# Editing a nanobody against a YmaF family protein

Our target was a YmaF family protein from Bacillota.

Target sequence: MEEIIMGKKYCEEKCQNPYYHVHSYAIYTQVDDCHRHIIRGVTSPAPDTPGHKHDFEGTTSCNEGHTHCYHGCTEKPKYMCNGHIHDFCGKTSCDEGHKHRYQGTTDRDRRSFCR

Starting nanobody, numbered sequentially along the chain: QVQLVESGGGLVQAGGSLRLSCAASGRTSHLIAMGWFRQAQGKEREFVATITRFSKRTYYTNSVKGRFTISRDDATNTVYLQMNSLKPEDTAIYYCAASKEFNGLRLYQPPRYAYWGQGTQVTVSS

The two are predicted to dock like this:
Amino acid sequence: MEEIIMGKKYCEEKCQNPYYHVHSYAIYTQVDDCHRHIIRGVTSPAPDTPGHKHDFEGTTSCNEGHTHCYHGCTEKPKYMCNGHIHDFCGKTSCDEGHKHRYQGTTDRDRRSFCR
Amino acid sequence: QVQLVESGGGLVQAGGSLRLSCAASGRTSHLIAMGWFRQAQGKEREFVATITRFSKRTYYTNSVKGRFTISRDDATNTVYLQMNSLKPEDTAIYYCAASKEFNGLRLYQPPRYAYWGQGTQVTVSS
Repeated sequence: MEEIIMGKKYCEEKCQNPYYHVHSYAIYTQVDDCHRHIIRGVTSPAPDTPGHKHDFEGTTSCNEGHTHCYHGCTEKPKYMCNGHIHDFCGKTSCDEGHKHRYQGTTDRDRRSFCR
Repeated sequence: QVQLVESGGGLVQAGGSLRLSCAASGRTSHLIAMGWFRQAQGKEREFVATITRFSKRTYYTNSVKGRFTISRDDATNTVYLQMNSLKPEDTAIYYCAASKEFNGLRLYQPPRYAYWGQGTQVTVSS
């Protein structure tokens, strides 16, 4: 997917496109192997169209001497008065003989800028 | 550490094509995104394209959309930039860059990328 918002102060050249936005997230994984990790990041940009979703991916915090990779796609938006959020869940990569399950909800949408 | 080595630059006439390659070596298991920036004489380094490791999403600056295609070969940790319909304004040093994280808000910004190649010159003549 190609999502670019470019222009003068707030990427005006690309601001004629649909509203593009991202979501921050920060959650703990579930405990596995007597520890857990933090999953924190910012999703891919997406336009605010019916049923849109965002991708996420990254590496967990380093706990007990290791990290895990994660990636996935959010659920559809849940709208509220002032924007929307997305649920997400998944399992991390298997590292040091285990995985962690996770589930959470993103923060509200933030306008995506080209810079 | 990670080393990025670009290849494929050169001189080409307007309307022509080039394919850039960037091979990543070293401790590459934590890389999440790889892409290209370019710097024309006397200008700031600017974003060209990036591709994510797992979802394989691609992102392009507007001036190259429809002409450039970024792709990735996971087996070799190599990223390619196929540049078609080249224009004189595409003339620049092209740098490969890699990031340990993906941030959809800041993916266009050089500080988000931890590793950089040496650059390869692309020159498009009229």

Every structure and binding effect here was computed, and none was measured.

## Trial 1: F54P

We began with F54P, a variant to drop, since it was predicted to bind worse. In the nanobody's CDR2, F54 had rested against target E57, C69 and H71 and hydrogen-bonded to E57 through its backbone. Proline offers neither an aromatic ring nor a backbone NH, which may explain why no reliable pose emerged.

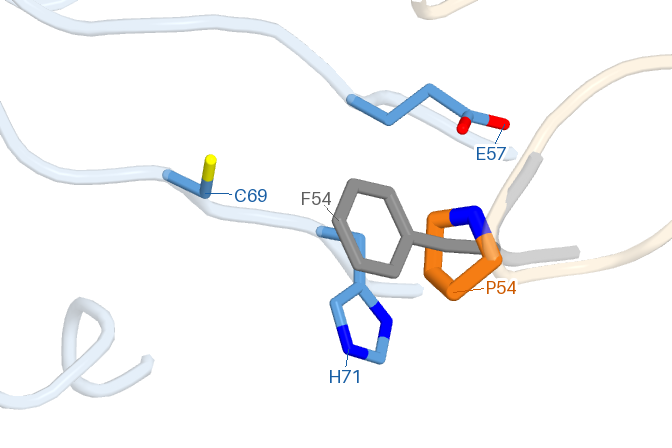
F54P is laid onto the earlier pose near target E57, C69 and H71, with the old side chain gray, the new one orange and target residues blue. Only one of the repeated predictions is pictured each time, with dashes for its possible hydrogen bonds; a bond that most other predictions lack is treated as absent in the text.

## Trial 2: Y59F

The binder with Y59F was a comparable predicted hit to the working design, which we retained. Either ring at this CDR2 position lay against target P45, so the hydroxyl seemed dispensable. The pose moved, and binder R57 gained a hydrogen bond to target S44.

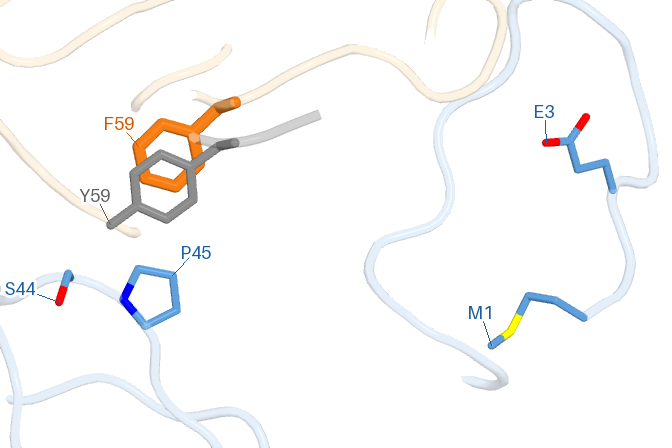
Y59F is shown with target M1, E3, S44 and P45.

## Trial 3: T58V

T58V made predicted binding about the same, and we left it behind. Although the pose shifted, neither threonine nor the similarly shaped valine at this CDR2 position touched the target consistently.

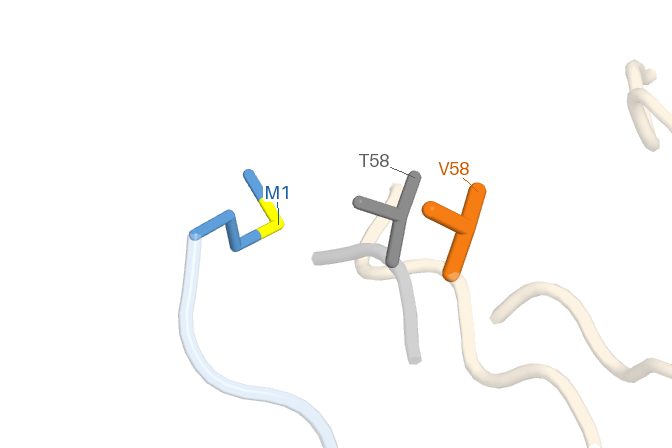
T58V is shown with target M1.

## Trial 4: T58I

Modelled binding under T58I was preserved, and the working design stood. Like threonine, the larger isoleucine found no lasting contact. A shift in pose brought binder R57 against target S44, without evident benefit.

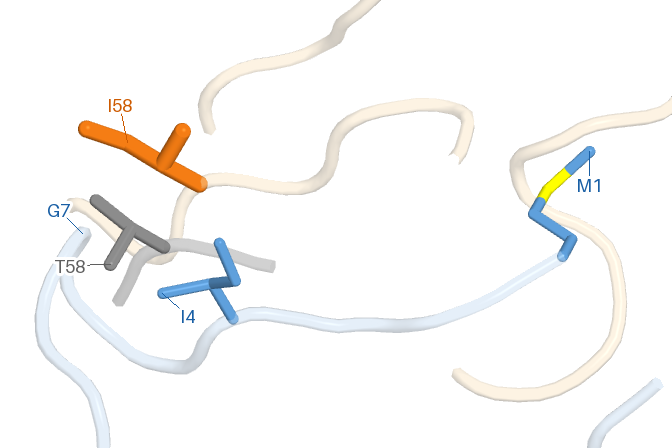
T58I is shown with target M1, I4 and G7.

## Trial 5: I32Q

In this model, I32Q appeared to leave the binder worse at binding, so we discarded it. In CDR1, I32 had lain against E57 and G58 on a target strand, whereas the variant could not be placed reliably. Glycine leaves the backbone exposed, and a compact hydrophobic side chain may cover it better than flexible, polar glutamine.

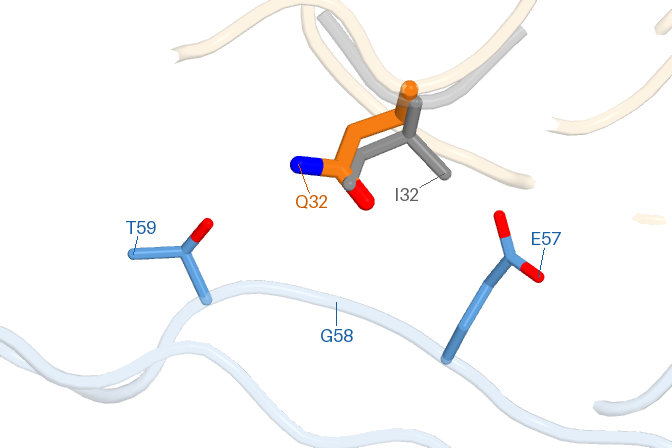
I32Q is shown with target E57, G58 and T59.

## Trial 6: T52D

Carrying T52D, the binder was impaired in predicted binding relative to the working design, which stayed. T52 in CDR2 had touched target E57 and hydrogen-bonded to it. Aspartate gave no trustworthy pose, plausibly because it replaced a hydrogen-bond donor with a negative charge beside that glutamate.

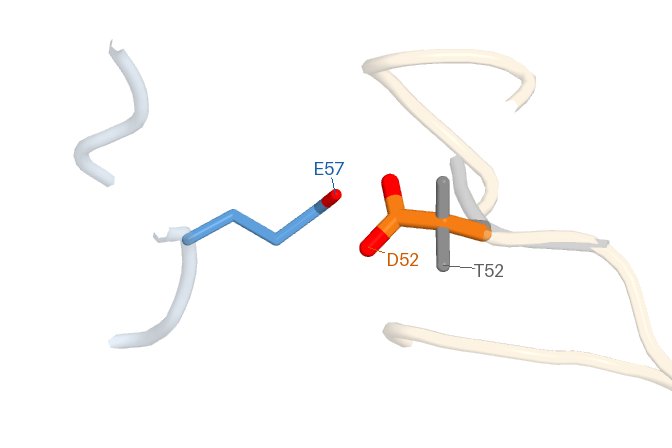
T52D is laid onto the earlier pose beside target E57.

## Trial 7: H30R

The H30R variant was a keeper, predicted to bind better, and became the working design. Histidine at this CDR1 position had only grazed target T59. Arginine lay against T59 and C69, hydrogen-bonded to T67, including its backbone, and formed a salt bridge with D95. Its length and positive tip probably put those partners within reach. The pose also adjusted, adding backbone hydrogen bonds from binder R53 and S55 to target E57.

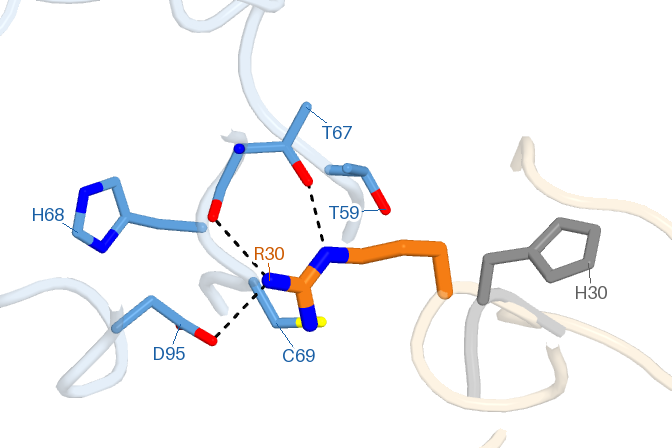
H30R is shown with target T59, T67, H68, C69 and D95.

## Trial 8: S55D

The binder with S55D was a far weaker predicted hit than the working design, and we dropped it. In CDR2, S55 had touched target D55 and hydrogen-bonded to target E57 through both side chain and backbone. The variant had no dependable pose, and repulsion from those acidic neighbours was a likely cause.

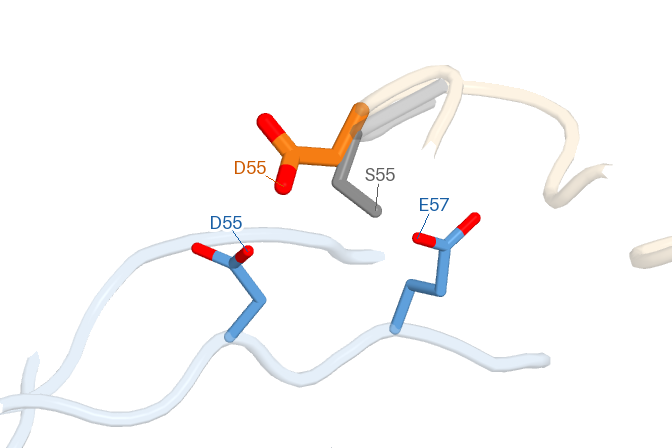
S55D is laid onto the earlier pose near target D55 and E57.

## Trial 9: N103L

N103L made predicted binding much weaker, so asparagine stayed. In CDR3, N103 had simply rested on target V42. You might expect leucine to suit a valine, yet no convincing pose appeared. That contact alone did not explain the loss.

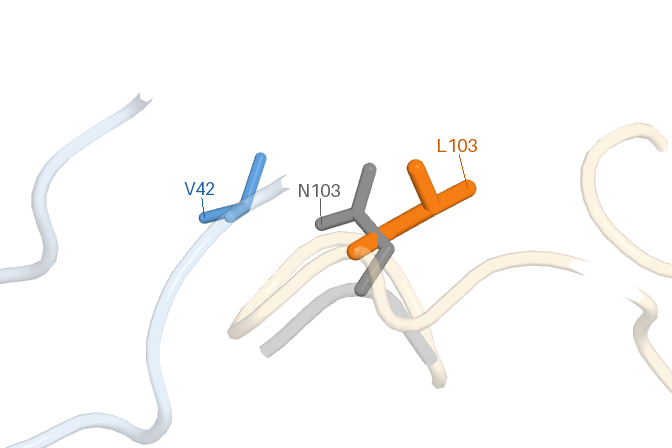
N103L is shown with target V42.

## Trial 10: S55P

Computed binding under S55P was severely impaired, and we set it aside. Serine's hydrogen bonds to target E57 and its contact with target D55 gave way to an uncertain pose. Proline cannot donate a hydrogen bond and restricts the backbone, either of which could have mattered.

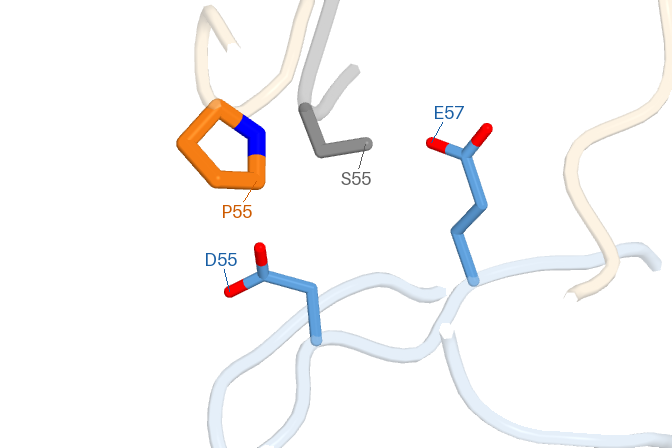
S55P is shown with target D55 and E57.

## Trial 11: R57E

In this model, R57E appeared to leave binding no better or worse, and we kept arginine. In CDR2, R57 had formed a salt bridge with target D55. Glutamate put a like charge beside D55 but bridged to target R115 instead. As the pose shifted, binder Y59 met R115 and binder L107 met target F113. These new contacts may have offset the repulsion.

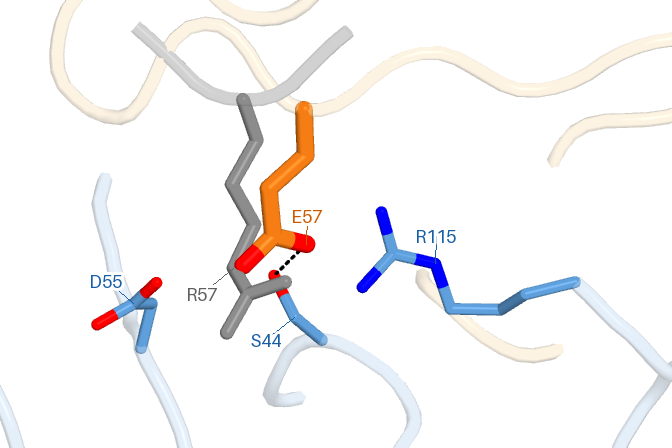
R57E is shown with target S44, D55 and R115.

## Trial 12: F54V

Carrying F54V, the binder was greatly impaired in predicted binding, so the working design held. No credible pose replaced the phenylalanine's contacts with target E57, C69 and H71. Valine retains the backbone NH that proline lacks, so together these variants suggested that the broad ring itself mattered.

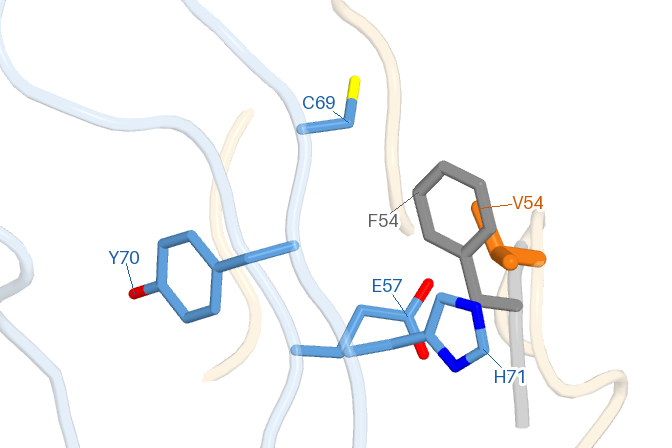
F54V is shown with target E57, C69, Y70 and H71.

## Trial 13: N103R

The N103R variant was one to drop, predicted to bind far worse. Asparagine had touched target V42, while arginine, like leucine, yielded no reliable pose. Perhaps asparagine's small size or backbone preferences suited this loop, though the contacts could not settle that.

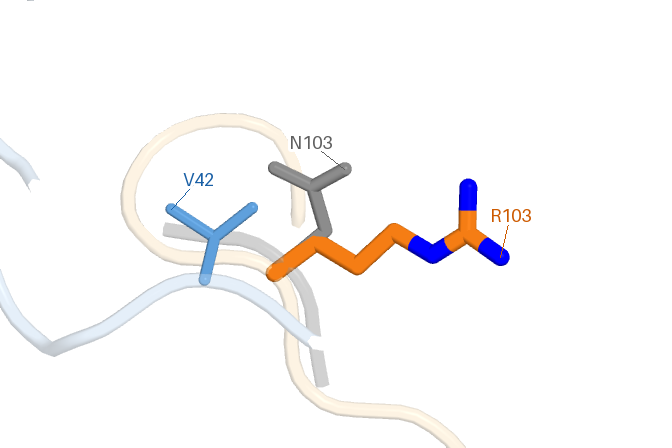
N103R is shown with target V42.

## Trial 14: S55H

The binder with S55H was a far stronger predicted hit, and it became the working design, now carrying H30R and S55H. Serine had engaged only target D55 and E57. In a shifted pose, histidine kept the backbone hydrogen bond to E57, lay against D55, E57 and G72, and hydrogen-bonded to the backbones of F56 and G72. Its ring apparently filled more space and reached new partners, without aspartate's charge or proline's constraints.

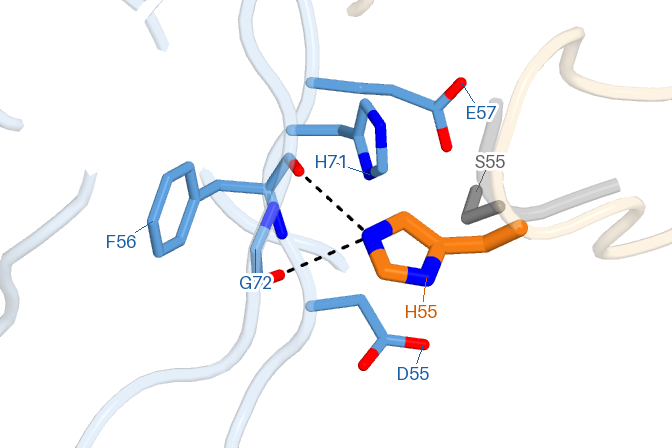
S55H is shown with target D55, F56, E57, H71 and G72.

## Trial 15: Y108S

Y108S made predicted binding weaker, so tyrosine stayed. In CDR3, Y108 had just brushed target C114, and serine made no persistent contact. The pose moved: binder F102 reached target E57, but binder R30 lost its packing against T59 and C69, and binder Y59 left P45. The tyrosine may therefore have helped position the nanobody indirectly.

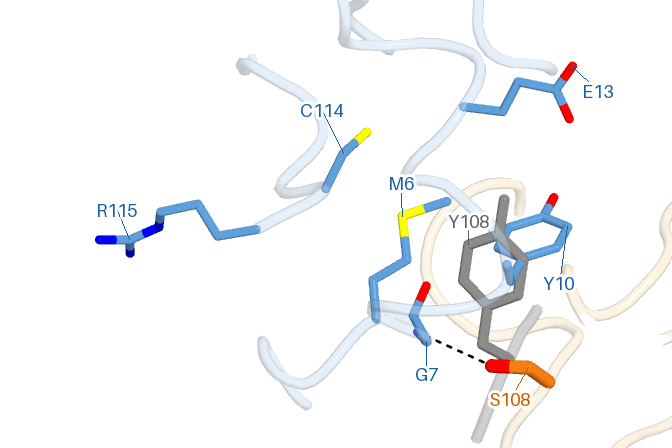
Y108S is shown with target M6, G7, Y10, E13, C114 and R115.

## Trial 16: L107Y

Predicted binding under L107Y was improved, and the edit joined the working design. Neither leucine nor tyrosine at this CDR3 position touched the target steadily, so the contacts did not explain the gain. An effect on the loop's shape was possible.

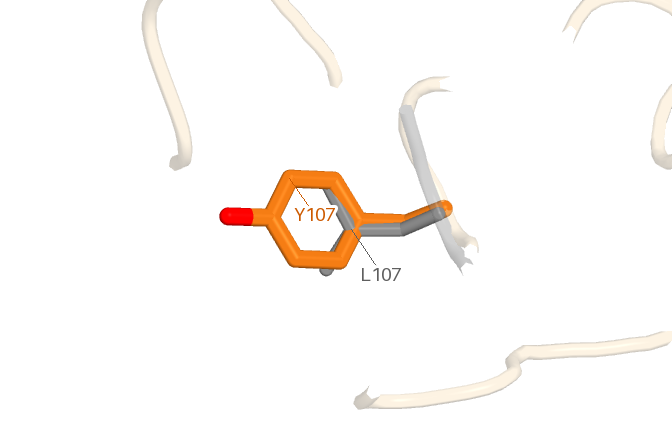
L107Y is shown with no target residue close enough to draw.

## Trial 17: Y59F

In this model, Y59F appeared to leave the updated working design no better or worse at binding, and we kept tyrosine. Phenylalanine again preserved the contact with target P45, while binder R57 gained a hydrogen bond to the P45 backbone.

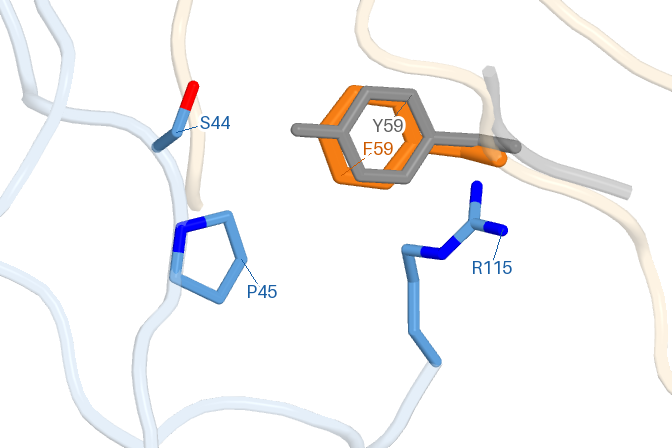
Y59F is shown with target S44, P45 and R115.

## What this target wanted

The best design carried H30R, S55H and L107Y. It had a confidently modelled interface and was predicted to bind far better than the starting nanobody.

Final sequence: QVQLVESGGGLVQAGGSLRLSCAASGRTSRLIAMGWFRQAQGKEREFVATITRFHKRTYYTNSVKGRFTISRDDATNTVYLQMNSLKPEDTAIYYCAASKEFNGLRYYQPPRYAYWGQGTQVTVSS

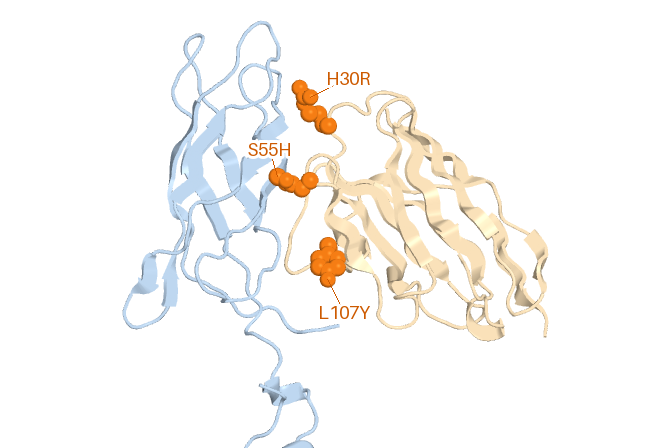
The whole final complex is shown with the target pale blue, the binder pale orange and the side chains that differ from the start as orange spheres.

So what did the predictions favor? The interface centred on the target strand around E57, held by binder I32 and CDR2 residues 52 to 55. The preferred side chains were compact and hydrophobic at 32, a neutral hydrogen-bond donor at 52, aromatic at 54, and histidine at 55, reaching the backbone of target F56 and G72. In CDR1, a long, positive arginine at 30 extended the interface to target T67 and D95.

In CDR3, the predictions favored asparagine at 103, against target V42, and tyrosines at 107 and 108, the latter finally resting on target R115. Binder G104 and L105 also made contacts but went untested. There was more freedom at 57, which accepted either charge, at 58, which tolerated valine and isoleucine, and at 59, where either aromatic ring served.

The predictions argued against acidic side chains at binder 52 or 55, proline at 54 or 55, smaller replacements at 54 or 108, glutamine at 32, and leucine or arginine at 103.